User: The target is an FHA domain-containing protein from unclassified Acidobacteriota.

Target sequence: MIVSCPKCQAKYKLEDKQFAGRPELNLRCTKCSTVFPVKAGAAAPAPAAKAPAGPPMPEATIVSKKGGALLLPADKRIALSVTQGPLKGQVFPFTKPRMVVGRTGADIAIEDPEVSRKHCAVEVKGDTALLVDLGSTNGTFVDEKRVETHALEHLSEFRVGGTTLMFTASKKE

Starting minibinder: VRRRIIRIIYRILEFLFNLLMYYFRRYKKAKRRLRKRRKGRKSKKYRRYKREAEFLERIIARILILMQALNEILAALA

Co-folded model of the target and the binder:
Amino acid sequence: MIVSCPKCQAKYKLEDKQFAGRPELNLRCTKCSTVFPVKAGAAAPAPAAKAPAGPPMPEATIVSKKGGALLLPADKRIALSVTQGPLKGQVFPFTKPRMVVGRTGADIAIEDPEVSRKHCAVEVKGDTALLVDLGSTNGTFVDEKRVETHALEHLSEFRVGGTTLMFTASKKE
Amino acid sequence: VRRRIIRIIYRILEFLFNLLMYYFRRYKKAKRRLRKRRKGRKSKKYRRYKREAEFLERIIARILILMQALNEILAALA
Repeated sequence: MIVSCPKCQAKYKLEDKQFAGRPELNLRCTKCSTVFPVKAGAAAPAPAAKAPAGPPMPEATIVSKKGGALLLPADKRIALSVTQGPLKGQVFPFTKPRMVVGRTGADIAIEDPEVSRKHCAVEVKGDTALLVDLGSTNGTFVDEKRVETHALEHLSEFRVGGTTLMFTASKKE
Repeated sequence: VRRRIIRIIYRILEFLFNLLMYYFRRYKKAKRRLRKRRKGRKSKKYRRYKREAEFLERIIARILILMQALNEILAALA
């Protein structure tokens, strides 16, 4: 898709995979350093019938406005641990700031038939995380209440299917 | 030899998991007590339960580190 800087109208090409399931991204314009949001699935403005004869479209730098939540904290061990279900005792360390929990093809694979292929995601924000249900069939639960989004703190639990997971953010020593 | 080592690691993981759940249950109990006493944050009981919860958090973190290391060893042996 093609997006334009709101200040200098420089054009940039984005690939849909760069959204990584997010509804929007923040871009930094390489010409004027303006940071502006780009929404997933936004129609490109009609190709400018009158694009200035410009330099090759530079690759924009993706900038997150979510206060370092898109980067794993270097001083913390972030993990999901299974406290109940077929995989109890398993520890899944975070290797990237957003991990998908699901039955197959997910970043954290849960062998539980009641878990959807892409069930929920956990996006790390410093020492907390945002739990987001990804349209699961059986729902994502915190304290036995169905949630679409929920802020997880250190040692918070959530349930998907018959599997209970515990979020941890422990200081590295 | 390999099968014996794997069985030993599973027994250690089972012990560590039971230990984890014991301390995690105690942690949850301490947190419930703290929630009940949010208005009494100056009290000695509130501070005691807060220190207990912090101590339990440290123990739980160490157990999880050990469990993760053993899970990685099992993955390498599989």

Expert: All structures and binding effects here are computed and would take experiments to confirm.

User: Step 1 is F17W+M21K+E57R. On the binder's first helix, F17 touches target T83, K88 and G89, and M21 touches T83; on its second, E57 meets target H154. What happens?

Expert: A large predicted loss, with no reliable binding arrangement. A bulkier ring, a new charge and a charge reversal arrive together, so none can be singled out.

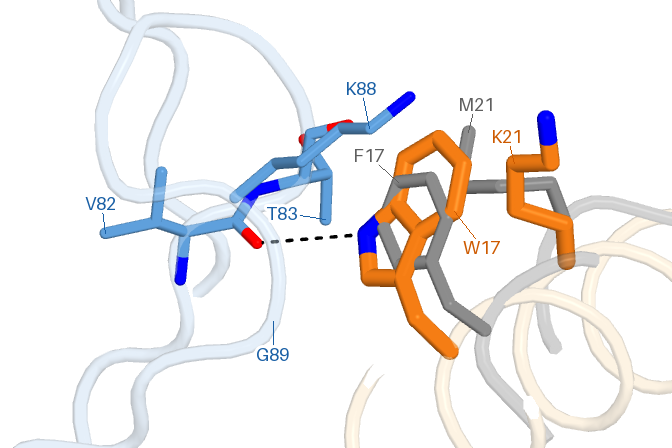
F17W and M21K near target T83, K88 and G89, with old side chains gray, new ones orange and target residues blue. These views use one predicted model apiece and draw its polar contacts as dashes; the text counts only contacts that most of the models share.

User: Step 2 is F17Y+F24N+Y27I. Along the same helix as F17, F24 lies against target L155, E157 and M166, and Y27 against L155.

Expert: The predicted loss is large, and the binder's placement becomes uncertain. Small, polar asparagine may cover L155 and M166 poorly, though the other mutations could contribute.

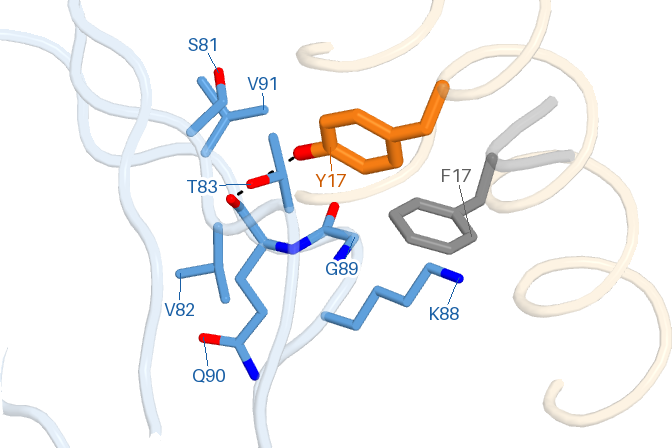
F17Y near target T83, K88 and G89.

User: Step 3 tries E57Y alone, beside target H154.

Expert: This gives a large predicted loss and no dependable model of the complex. The ring may be too bulky here, or the glutamate's charge may matter.

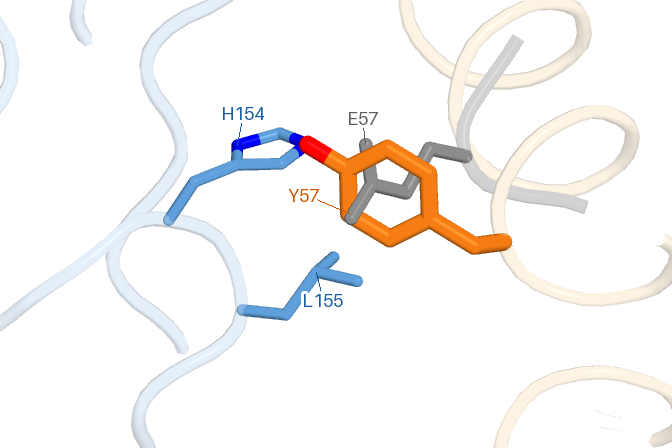
E57Y with target H154 and L155.

User: Step 4 is I65P, where the second helix touches target R77.

Expert: A large predicted gain makes this the baseline. P65 still touches R77, while binder N71 now contacts target Q90 and hydrogen-bonds to the backbone of V91. Proline lacks a backbone NH and usually disrupts helices, but here it may bend the helix enough to bring N71 to the target's strand.

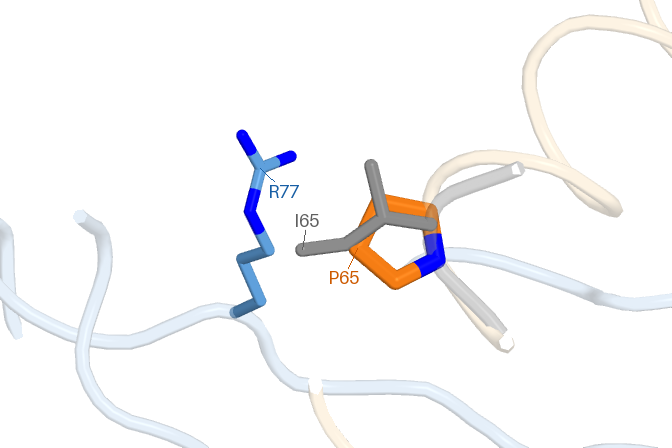
I65P beside target R77.

User: Step 5 is F24M+L64R+M67R. Besides the F24 patch, this involves the second helix, where L64 touches target M166 and T168, and M67 touches G89 and V91.

Expert: The outcome is a large predicted loss, without a trustworthy docking position. Burying two arginines on largely nonpolar surface is probably costly, although F24's ring also goes.

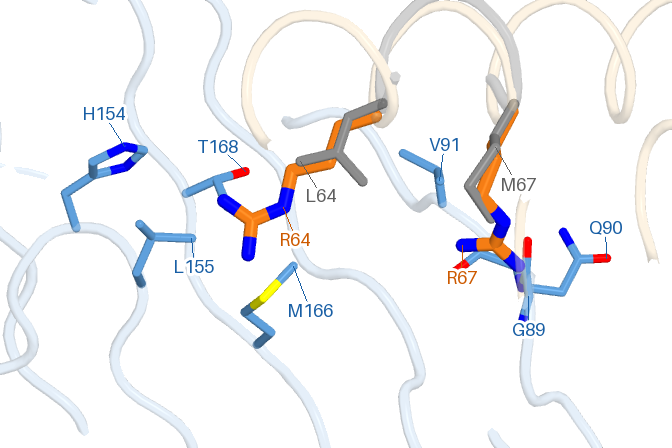
L64R and M67R, overlaid on the earlier pose, near target G89, V91, M166 and T168.

User: Step 6 is just L64F, against target M166 and T168.

Expert: It brings a large predicted loss and leaves the complex ill-defined. Being hydrophobic is apparently not enough: a rigid ring may not fit where leucine does.

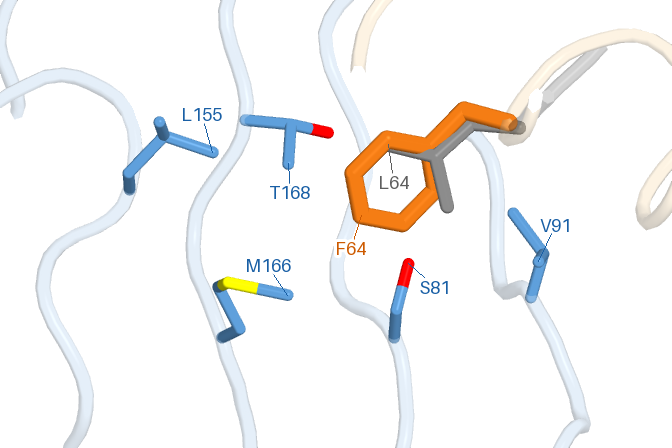
L64F near target M166 and T168.

User: Step 7 is F24D+I60F+P65S. Binder F24 and I60 both touch target L155, and P65 touches R77.

Expert: The binder has no clear placement in this large predicted loss. Aspartate could be repelled by target E157, but the added bulk at 60 and the missing proline are also suspects.

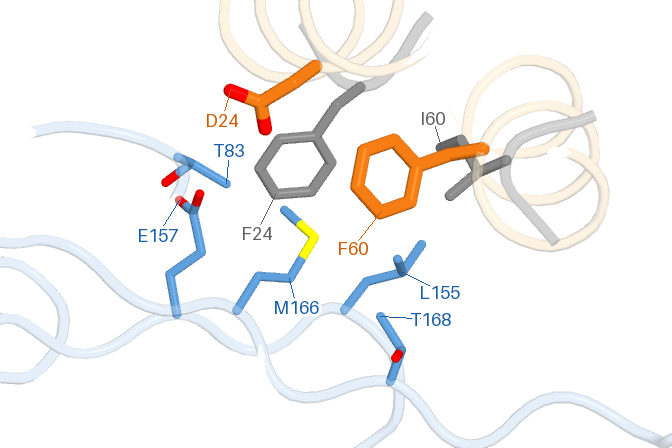
F24D and I60F near target L155, E157 and M166.

User: Step 8 is E57Q+Q68G. In the baseline, E57 rests against target L155, and Q68, on the same helix, against V91 and P93.

Expert: The pair produces a large predicted loss. Q57 touches H154 and L155, but G68 only grazes V91, and binder M67 loses its V91 contact. Glycine removes a side chain and loosens helices, so it is a plausible cause, though E57's charge goes too.

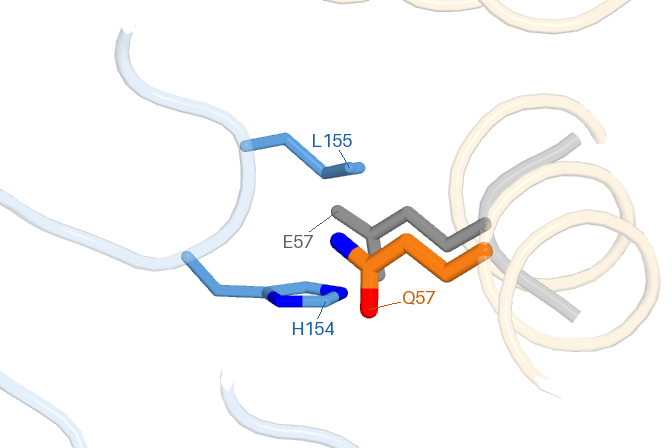
E57Q with target H154 and L155.

User: Step 9 is A61S, on the second helix, where alanine just brushes target S170.

Expert: The prediction is essentially unchanged, so the baseline stays. S61 hydrogen-bonds to S170 and binder E57 to H154, while M67 loses V91. The new bonds may merely replace ones these groups would make with water.

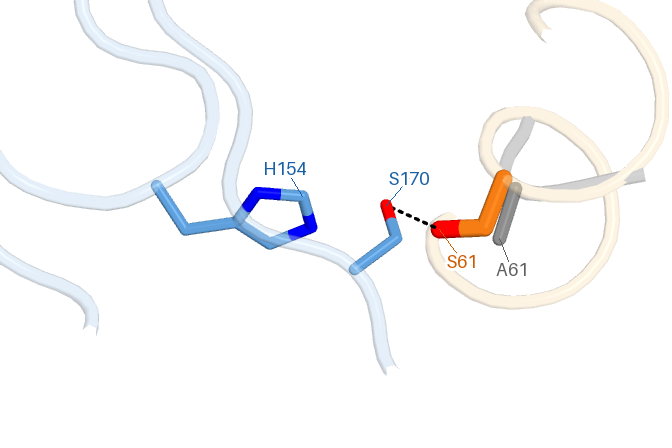
A61S near target H154 and S170, with the old binder overlaid on the new pose.

User: Step 10 is F17V, at the site formed by target T83, K88 and G89.

Expert: That yields a large predicted loss. V17 reaches the same residues, and binder L13, N18 and N71 add contacts. However, the binder's K28 salt bridge to target E157 disappears, as do the contacts of L20 with M166 and E57 with L155. The smaller side chain may let the binder shift, sacrificing contacts farther away.

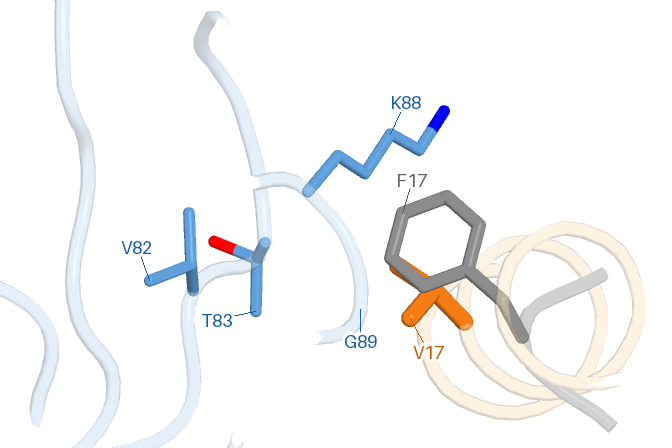
F17V with target T83, K88 and G89.

User: Step 11 is K28E, at the first-helix lysine that forms that salt bridge with target E157.

Expert: Reversing the charge causes a large predicted loss. E28 sits close to E157, and binder N71 loses its contact with Q90. Repulsion replacing attraction is the likely reason.

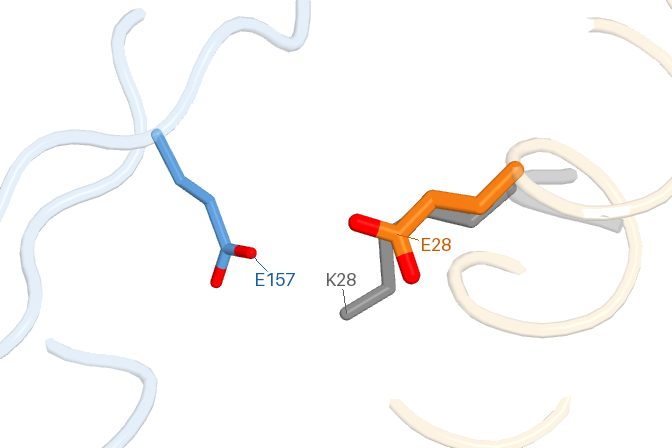
K28E beside target E157.

User: Step 12 is G40N+I73R, in the binder's loop and second helix. Neither residue steadily touches the target.

Expert: This is a predicted gain, and both mutations join the baseline. Neither new residue makes a steady target contact, so contacts don't explain it. An effect on the binder's own fold or surface is possible.

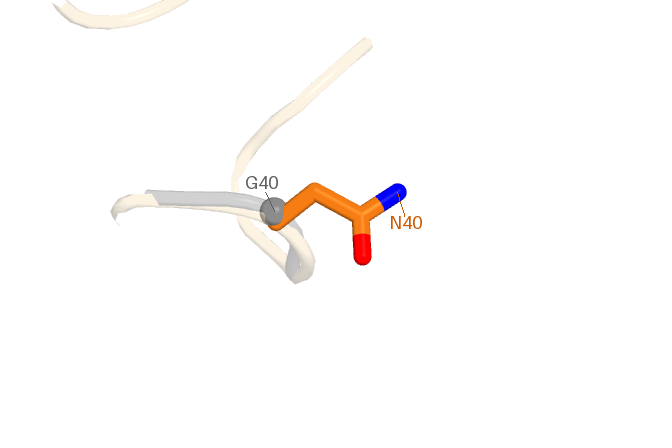
G40N, with no target residue close enough to draw.

User: Step 13 is P65L+Q68E. P65 now only skims target R77, while Q68 lies against V91 and P93.

Expert: Together they give a large predicted loss. L65 contacts R77 and E68 forms a salt bridge with it, but binder M67 loses G89, and N71 loses both Q90 and its hydrogen bond to V91. The helix may be pulled off that strand by the new charge pair, the proline's removal or both.

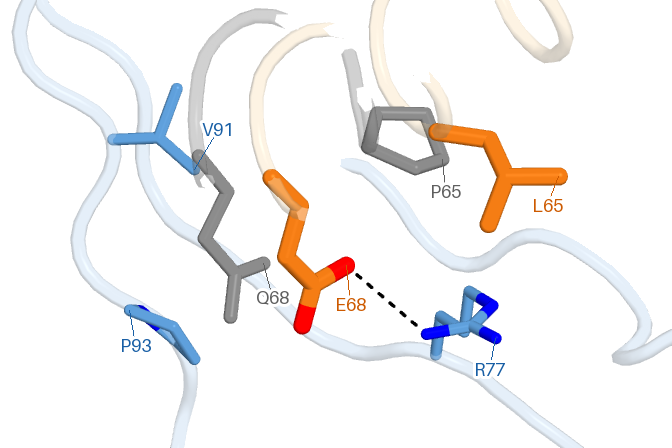
Q68E and P65L near target R77, V91 and P93.

User: Step 14 is L20I+F24L+N71F. Binder L20 touches target M166, F24 covers L155, E157 and M166, and N71 engages Q90 and the V91 backbone.

Expert: The predicted loss is large, with no convincing bound arrangement. Phenylalanine's side chain cannot supply N71's hydrogen bond, and the other mutations reshape the packing around M166; either could matter.

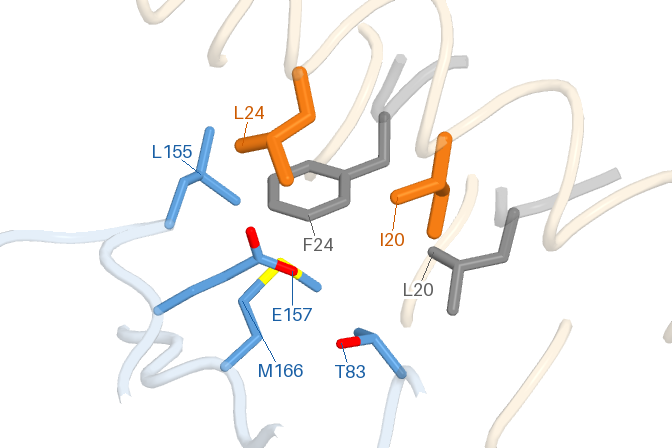
F24L and L20I near target L155, E157 and M166.

User: Step 15 is Y27W+K31Q+A61V. Y27 touches target L155, K31 on the same helix has no steady partner, and A61 lightly meets S170.

Expert: A predicted gain carries all three into the baseline. W27 keeps the L155 contact, V61 sits against S170, and Q31 remains free of the target. Binder E57 gains a hydrogen bond to H154, while L20 loses M166. The larger nonpolar side chains may fill the interface better, but no mutation is isolated.

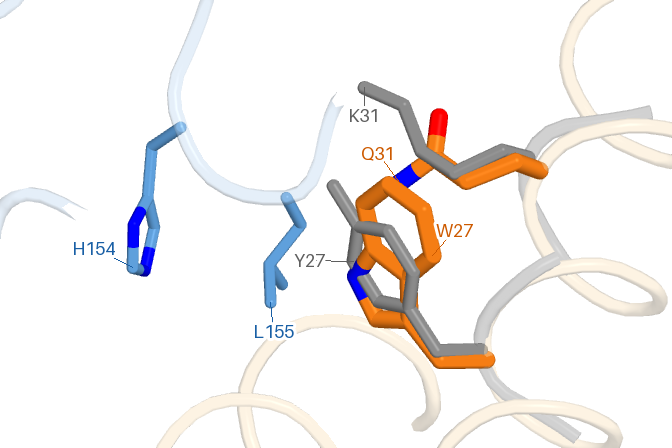
Y27W and K31Q near target H154 and L155.

User: Step 16 is F17G, again at target T83, K88 and G89.

Expert: Here the predicted loss is large. G17 has no steady target contact, and binder M67 loses V91, although L20 regains M166. Together with F17V, this suggests the site needs the ring's broad surface.

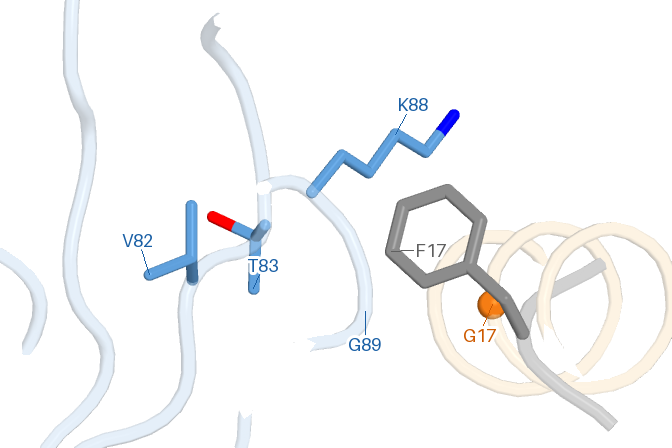
F17G near target T83, K88 and G89.

User: Step 17 is M21Q, where methionine leans on target T83.

Expert: The predicted result is about level, so the baseline keeps M21. Q21 hydrogen-bonds to the T83 backbone, and binder L20 touches M166. The polar contact may roughly offset the lost methionine packing.

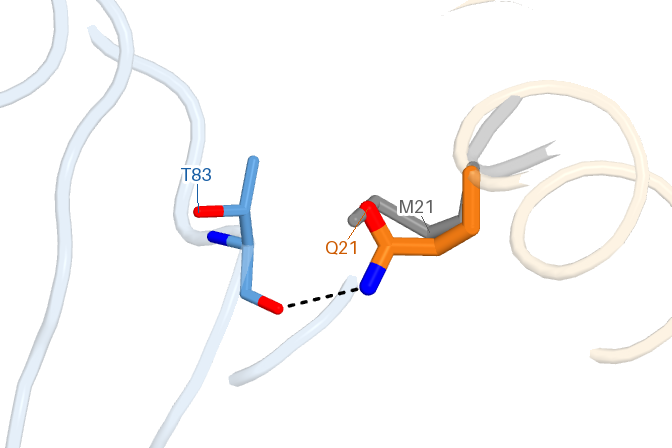
M21Q beside target T83.

User: Which design is best overall, and what does this target want?

Expert: The step 15 design is best, a large predicted gain over the start, with a confidently modelled interface. It carries Y27W+K31Q+G40N+A61V+I65P+I73R.

Final sequence: VRRRIIRIIYRILEFLFNLLMYYFRRWKKAQRRLRKRRKNRKSKKYRRYKREAEFLERIIVRILPLMQALNERLAALA

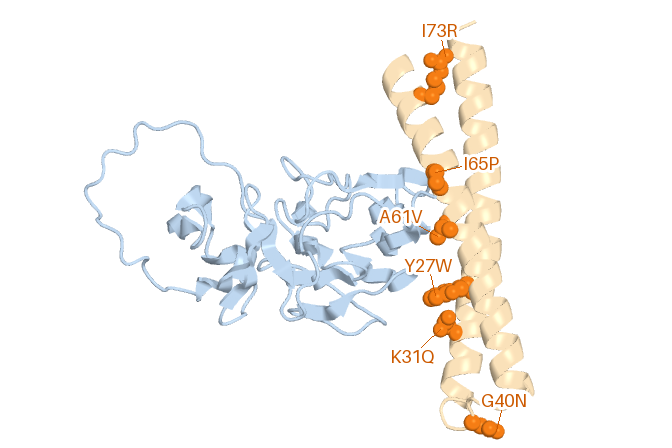
The final complex, with the target pale blue, the binder pale orange and side chains that differ from the start as orange spheres.

The predictions favor two helices laying well-fitted, mostly nonpolar side chains across the target's strands. On the first helix, they favor phenylalanine at 17 against target T83, K88 and G89, and a positive charge at 28 opposite E157. Aromatic residues at 24 and 27 cover target L155, with F24 also reaching M166, though neither position is tested alone. Position 21 accepts methionine or glutamine.

On the second helix, they favor glutamate at 57 near target H154, leucine at 64 over M166 and T168, and proline at 65. Binder M67, Q68 and N71 line the target from G89 to P93, with N71 supplying a backbone hydrogen bond. Position 61 accepts alanine, serine or valine beside S170.

The predictions argue against shrinking F17, placing a ring at 57 or 64, and putting negative charge opposite target E157. They also suggest that a new hydrogen bond or salt bridge is worth little if existing contacts give way.